# Mutating a helical minibinder against a Mycoplasma Fic protein

The site on this Fic family protein, from the Mycoplasma mycoides group, mixes oily and aromatic side chains with charged and amide groups, spread over several helices and loops. A binder has to cover the nonpolar surface without burying polar groups that have no partner.

Target sequence: MTELLNDNLKLNIKIIKDLHYFVLKSKKLNAGVFRKIPVSILNSVHTPVQPYLIEPKLEQLLEDYFNSNDHIIKKIAKFHFESIHPFIDGNGRTGRLLINYQLMRNGYYPIDIKFENRNLYYQAFDDYHQKNDLSTMIKLIANFELLRLNFYIRTLKENNI

Starting binder sequence: MKVKEILEKEFKPLVGDFPDFDFFLSMSNEELLEFSEKQKKKIEEFFKEFFGNNGGYKDFFKI

Predicted complex (target, then binder):
């Protein structure tokens, strides 16, 4: 994908680090910096990658994403940022920003997966890791996007009456 | 007008300093409505292909 070098908005490692820097409000020393230690995810059977594998695994994830001809919702659902868990803190918020970055790059509204819906997000993560099943994540993203689309369509129609 | 104010408020916190909002903000309300309906149809077609007609948001959300 040689055209990546000419698109500063195309998703890459630098953008992932910069989004994490935004999540931590640029006031923390670990903002935008990959972890150097192994970690675990509370209440998950999935073990995040070892630190030396973070960058190679993210590069593979990006390559698979851009080489895929799947519908954008499925491509985003396959983008398993949380499985890599690259940072000490802020992986959940960064993961949600990445979903929105990918949606907007493809002409879709950003979605708001609020804290009260985090259980749905983590269930989708577990379904993938335990069952090799993307359907929960695809349904989550598609339904939130439809919700936003219907809201804006309704609002635009009301402004034109 | 009200929709574009919502877009600006929603987009900035969701994507930080990097997003170019010009694509969405440059459209008239009529253009944005047409585009939104087109994008909705694409998602609905994908959803039907993958989940069938009744796999809607009620399966995952209490709104």
């Amino acid at each position: 994908m040689t055209e990546l070098l000419n698109d500063n908005l195309k998703l890459n490692i630098k953008i992932i680090k910069d989004l994490h820097y935004f999540v931590l409000k640029s006031k923390k020393l670990n903002a935008g910096v990959f972890r150097k230690i192994p970690v675990s995810i509370l209440n998950s059977v999935h073990t995040p990658v070892q630190p030396y594998l973070i960058e190679p695994k993210l590069e593979q994830l990006l390559e698979d994403y851009f080489n895929s001809n799947d519908h954008i919702i499925k491509k985003i659902a396959k983008f398993h940022f949380e499985s890599i868990h690259p940072f000490i803190d802020g992986n959940g918020r960064t993961g949600r920003l990445l979903i929105n970055y990918q949606l907007m790059r493809n002409g879709y509204y950003p979605i708001d997966i609020k804290f009260e819906n985090r259980n749905l997000y983590y269930q989708a993560f577990d379904d993938y890791h335990q069952k090799n099943d993307l359907s929960t994540m695809i349904k989550l993203i598609a339904n939130f996007e439809l919700l936003r689309l219907n809201f804006y369509i309704r609002t635009l129609k009301e402004n034109n009456i | 007008m009200k929709v574009k104010e919502i877009l600006e408020k929603e987009f900035k916190p969701l994507v930080g300093d990097f997003p170019d909002f010009d694509f969405f903000l440059s459209m008239s309300n009529e253009e944005l409505l047409e585009f939104s309906e087109k994008q909705k149809k694409k998602i609905e077609e994908f959803f039907k292909e993958f989940f069938g007609n009744n796999g809607g948001y009620k399966d995952f959300f209490k709104i």

All structures and binding effects here are computed, and none has been measured. Each design carries a pair of binder mutations and is compared with the template, the best design so far, which is initially the starting binder.

## Tyrosine in place of Phe18, glutamate in place of Phe24

This design is a poorer predicted binder. Phe24, in the binder's second helix, lies against target Met104, Gly107, Tyr108 and Tyr109, whereas glutamate finds no lasting partner. In the preceding loop, Tyr18 keeps target Leu19 and trades Tyr101 for Asp18 and Phe22. Replacing a ring with a charge on a largely nonpolar patch is the likelier cost, though the mutations aren't separated.

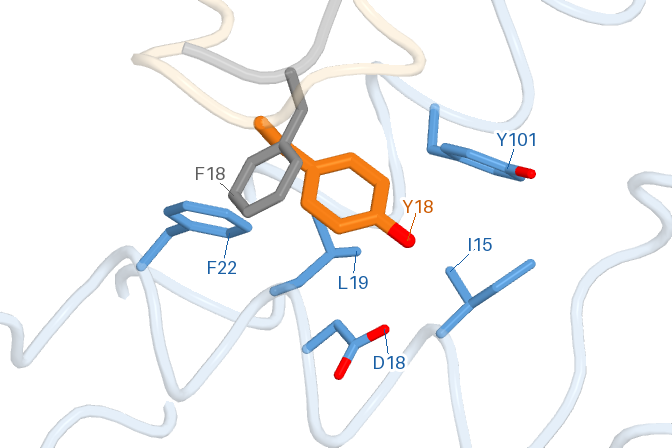
Tyrosine (orange) in place of Phe18 (gray, old binder overlaid on the new pose), with target Asp18, Leu19, Phe22 and Tyr101 in blue. Here and below, any dashes link polar atoms that lie close in one sampled model; a bond that most other predictions lack is treated as absent in the text.

## Tryptophan in place of Val3 and of Gly55

The pair is predicted to impair binding. In the first helix, Trp3 adds target Tyr152 to valine's contacts with Thr155 and Leu156, but binder Ile6 loses target Phe151. Trp55, in a loop, makes no stable contact. The bulk may disturb nearby packing, or the loop may need glycine's flexibility.

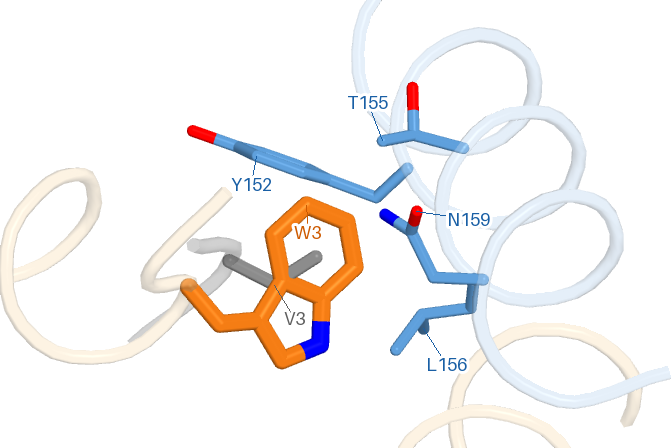
Tryptophan in place of Val3, with target Tyr152, Thr155 and Leu156.

## Valine in place of Gly16, lysine in place of Phe47

The predicted effect is neutral, so the starting binder remains the template. Phe47, in the long third helix, rests on target Lys139, Ala142 and Asn143. Lysine lies along Ala142 and Leu146 and hydrogen bonds to Asn143, so its hydrocarbon stem and polar tip may compensate for the ring. Val16, in a loop, doesn't engage the target.

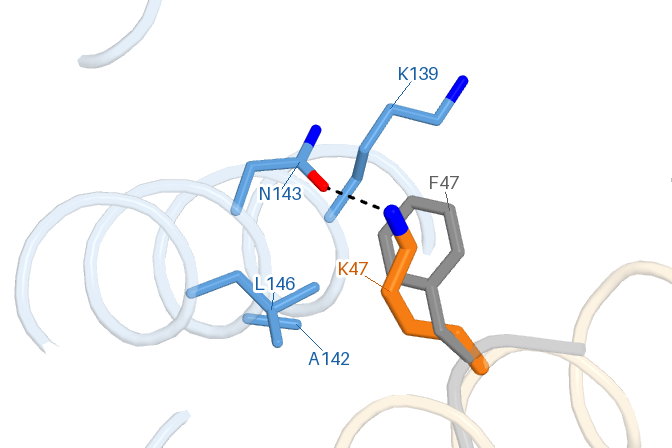
Lysine in place of Phe47, with target Lys139, Ala142, Asn143 and Leu146.

## Leucine in place of Phe18, valine in place of Glu37

Predicted binding stays about level. Leu18 keeps target Tyr101 but gives up Leu19. In the third helix, Val37 still touches target Ile153 but cannot form glutamate's salt bridge with Lys157. That bridge seems dispensable, perhaps because water competes for both charges.

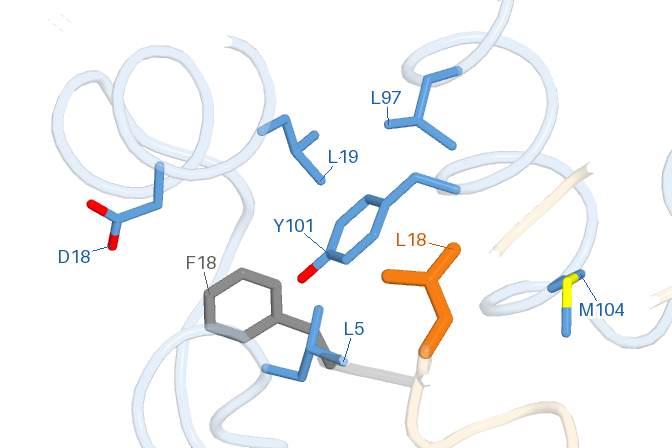
Leucine in place of Phe18, with target Leu19 and Tyr101.

## Glutamate in place of Leu33, arginine in place of Phe51

Together these third-helix mutations are predicted to be neutral. Glu33 loses target Ile153, keeps Leu156 and Lys157, and gains a hydrogen bond to Asn160. Arg51 abandons phenylalanine's packing on target Ser135, Ile138 and Lys139. Either that packing matters little or the new bond offsets it.

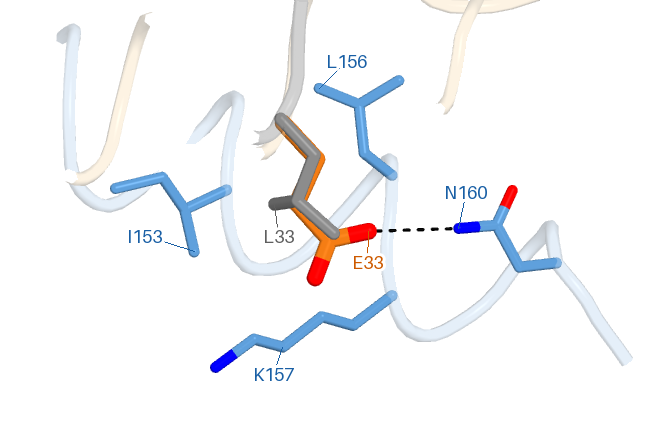
Glutamate in place of Leu33, with target Ile153, Leu156, Lys157 and Asn160.

## Valine in place of Phe24, arginine in place of Lys42

The result is a poorer predicted binder. Val24 only grazes target Tyr109 and loses the rest of the ring's patch. Arg42, in the third helix, stays as marginal to target His71 and Tyr108 as lysine is. That points to position 24, where a short nonpolar side chain apparently lacks the reach.

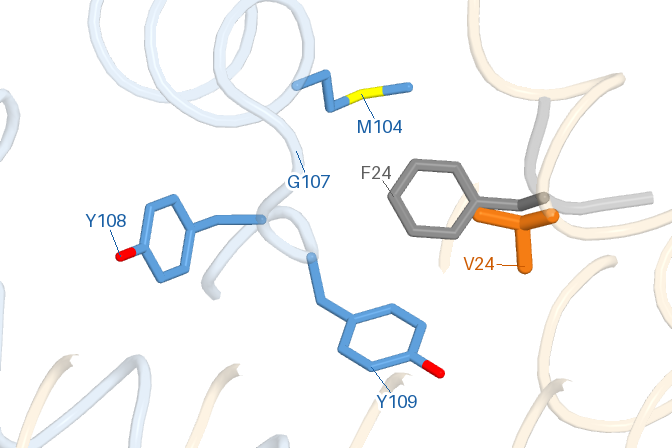
Valine in place of Phe24, with target Met104, Gly107, Tyr108 and Tyr109.

## Tyrosine in place of Phe21, methionine in place of Phe46

Neither gain nor loss is predicted. Tyr21, in the loop before the second helix, still sits on target Met104. In the third helix, Met46 retains the ring's contacts with target His71, Ile73, Lys74 and Ile138, plausibly because a flexible nonpolar chain can cover similar surface.

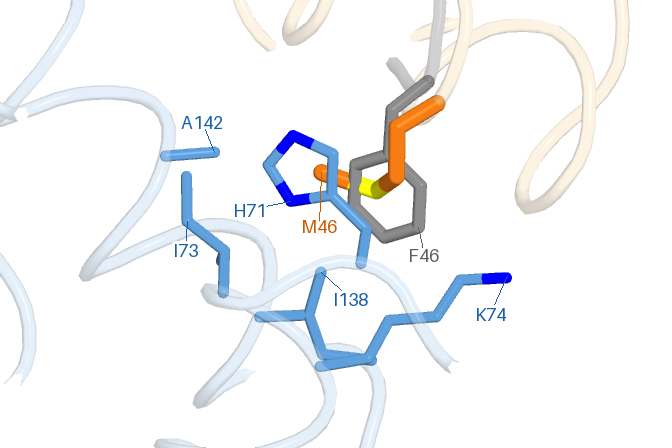
Methionine in place of Phe46, with target His71, Ile73, Lys74 and Ile138.

## Glutamine in place of Phe46, aspartate in place of Gly56

This combination is predicted to be neutral. Gln46 keeps only target His71, but binder Phe47 picks up His71, Ile73 and Ile138, which may make up for the missing ring. Gly56, in a loop, just brushes target Asn143, and aspartate there has no persistent contact.

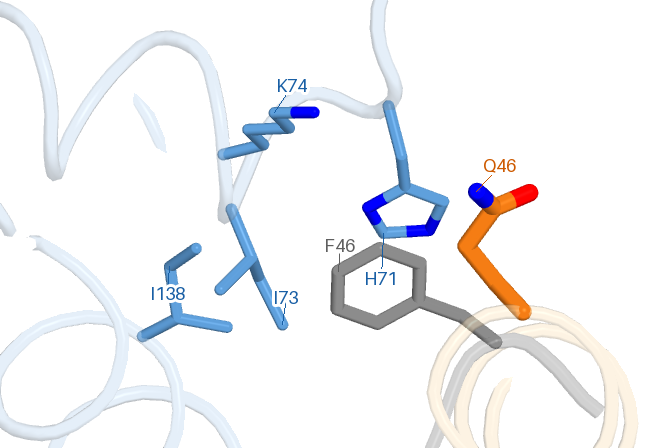
Glutamine in place of Phe46, with target His71, Ile73, Lys74 and Ile138.

## Aspartate in place of Glu10, valine in place of Ile43

This design is a better predicted binder and becomes the template. Glu10, in the first helix, forms a salt bridge with target Arg148 but sits near the like charge of target Asp112. The shorter aspartate keeps the bridge, avoids that close approach and hydrogen bonds to target Tyr152.

In the third helix, Val43 keeps target Ile73, Tyr108 and Leu146 while exchanging Glu145 for Ala142. Binder Tyr57 also gains target Leu147, and binder Phe60 gains target Phe144. Relieved repulsion and a closer fit are both plausible, and neither mutation can be credited alone.

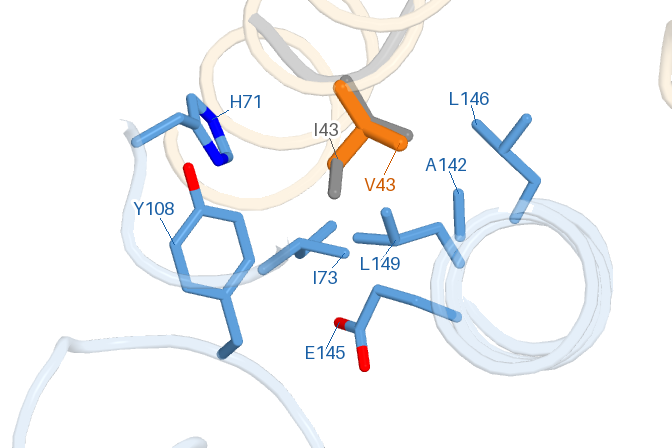
Valine in place of Ile43, with target Ile73, Tyr108, Ala142, Glu145 and Leu146.

## Isoleucine in place of Pro19, leucine in place of Phe61

Against the new template, predicted binding is essentially unchanged, so neither is kept. Ile19, in the loop after the first helix, adds target Tyr101 to proline's contact with Met104. Leu61, in the fourth helix, keeps target Asn143 and Phe144 but loses Leu147. The gain and loss may cancel, or both may be unimportant.

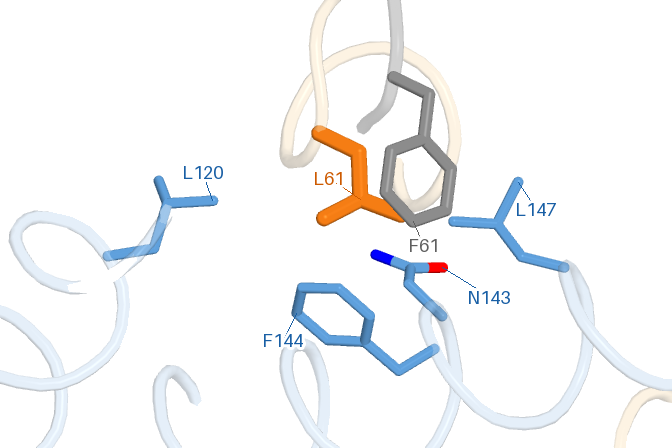
Leucine in place of Phe61, with target Asn143, Phe144 and Leu147.

## Isoleucine in place of Leu14, glycine in place of Phe18

These mutations are predicted to be neutral. Gly18 loses the ring's contacts with target Asp18, Leu19 and Phe22. Near the end of the first helix, Ile14 keeps target Pro110, leaves Asp112 and reaches Leu97, Asn100 and Met104, while binder Val15 gains target Tyr101. This repacking may compensate, suggesting that a ring at 18 is optional.

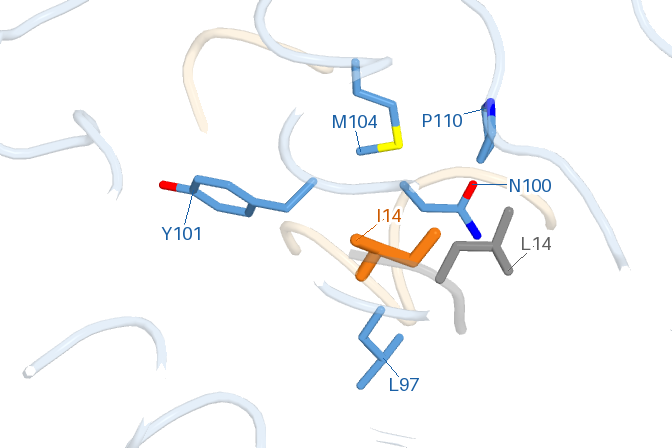
Isoleucine in place of Leu14, with the old binder overlaid on the new pose and target Leu97, Asn100, Met104 and Pro110.

## Histidine in place of Phe24, asparagine in place of Gln39

The pair is predicted to be deleterious. His24 holds target Tyr109 but loses Met104 and Tyr108. Asn39, in the third helix, preserves glutamine's hydrogen bond to the backbone of target Gly107 and its packing on Tyr108. Suspicion therefore falls on histidine, whose smaller, more polar ring seems a poor substitute.

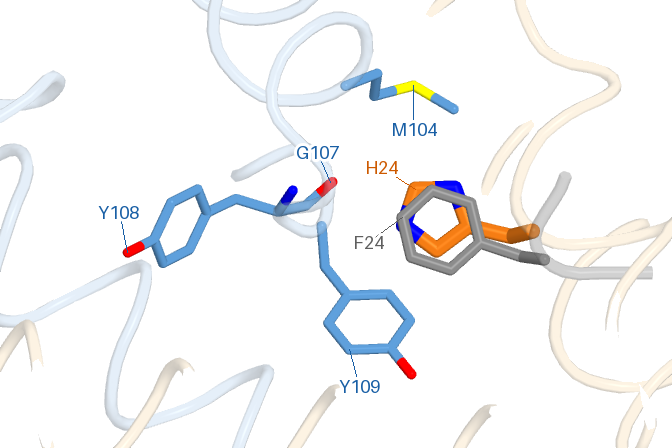
Histidine in place of Phe24, with target Met104, Gly107, Tyr108 and Tyr109.

## Tryptophan in place of Phe21, isoleucine in place of Leu33

Predicted binding is much the same. The larger Trp21 still touches only target Met104. Ile33 keeps target Leu156 and Lys157 but drops Ile153 and Ile161. Given the earlier tyrosine at 21 and glutamate at 33, both positions look tolerant.

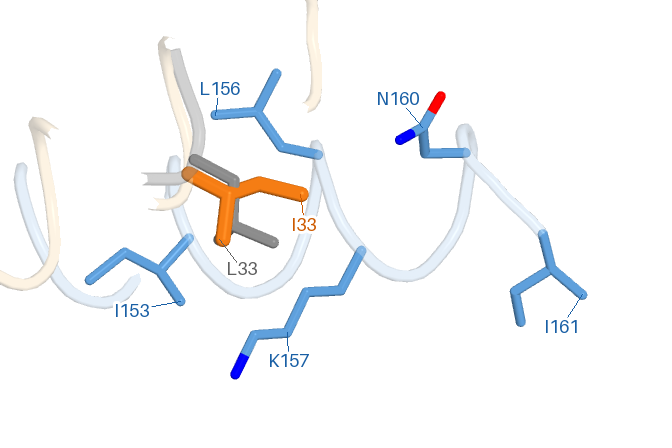
Isoleucine in place of Leu33, with target Ile153, Leu156, Lys157 and Ile161.

## Isoleucine in place of Phe60, leucine in place of Phe61

This fourth-helix pair is predicted to be neutral. Phe60 spans target Leu120, Lys139, Leu140, Asn143 and Phe144, of which isoleucine keeps only Asn143. Leu61 makes no consistent contact here. The contacts don't explain why so much lost packing costs so little.

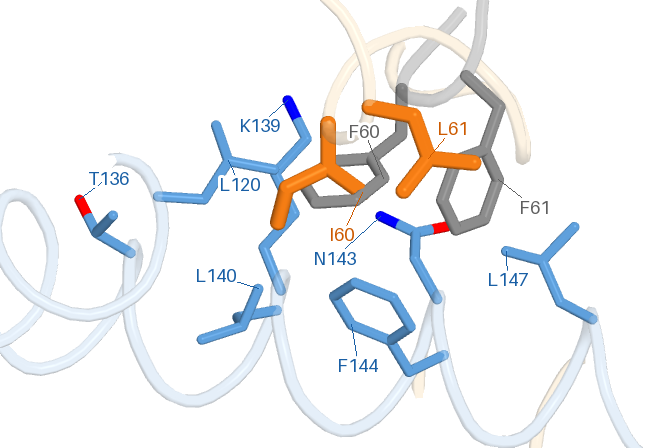
Isoleucine in place of Phe60 and leucine in place of Phe61, with target Leu120, Asn143, Phe144 and Leu147.

## Leucine in place of Phe24 and of Phe60

These mutations are predicted to impair binding. Leu24 retains only target Tyr109, and Leu60 only target Lys139. Binder Tyr57 also loses its backbone hydrogen bond to target Asn143 and its packing on Leu146 and Leu147. Because the design with Ile60 holds level, position 24 is the stronger suspect, although Leu60 may contribute.

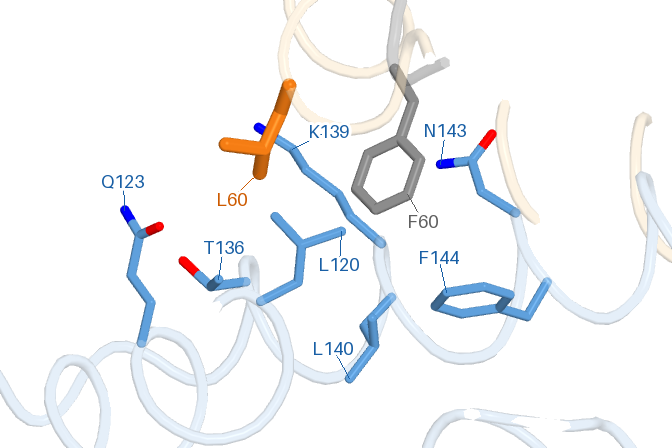
Leucine in place of Phe60, with target Leu120, Lys139, Leu140, Asn143 and Phe144.

## Methionine in place of Leu7, isoleucine in place of Pro19

This pair is predicted to improve binding, and both mutations are kept. Met7, in the first helix, stays on target Tyr152 but leaves Tyr109. Ile19 again adds target Tyr101 alongside Met104, and binder Val3 gains target Asn159. Extra nonpolar coverage from isoleucine may help, but it gives no net gain when paired with Leu61. Methionine could therefore matter too, though its contacts don't show how.

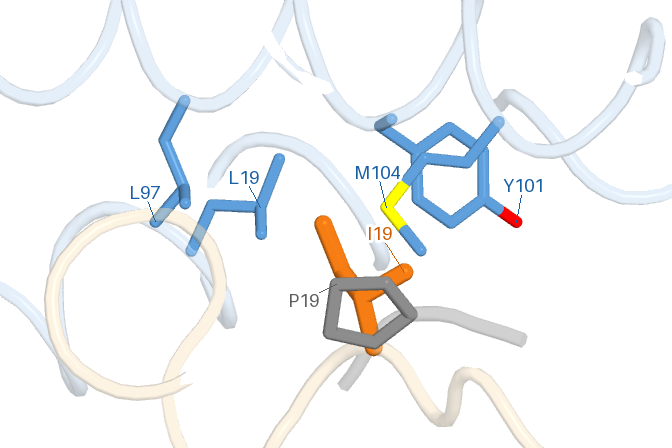
Isoleucine in place of Pro19, with target Tyr101 and Met104.

## What this target wants from a binder

The best design overall carries Met7, Asp10, Ile19 and Val43. It is a better predicted binder than the starting design, and its interface is modelled with confidence.

Final binder sequence: MKVKEIMEKDFKPLVGDFIDFDFFLSMSNEELLEFSEKQKKKVEEFFKEFFGNNGGYKDFFKI

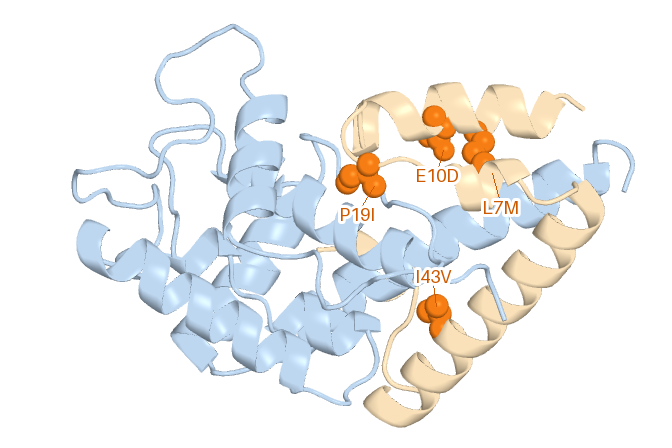
The final complex, with the target pale blue, the binder pale orange and the mutated side chains as orange spheres.

Most clearly, the predictions favor phenylalanine at binder position 24, covering target Met104, Tyr108 and Tyr109. Every design with glutamate, valine, histidine or leucine there is a poorer predicted binder, although each also carries another mutation.

They also favor two pairings. One is a short acid at 10, meeting target Arg148 and Tyr152 while avoiding Asp112, with a compact valine at 43 against target Ile73, Tyr108, Ala142 and Leu146. The other is methionine at 7 on target Tyr152, with isoleucine at 19 on target Tyr101 and Met104.

Binder Phe11, Ser36 and Lys40 also line the modelled interface, but are never varied. Positions 18, 21, 33, 37, 46, 47, 51 and 61 appear more forgiving in the combinations tried, sometimes with neighbors taking over contacts. The predictions argue against tryptophans at 3 and 55 together, and above all against smaller or more polar side chains at 24.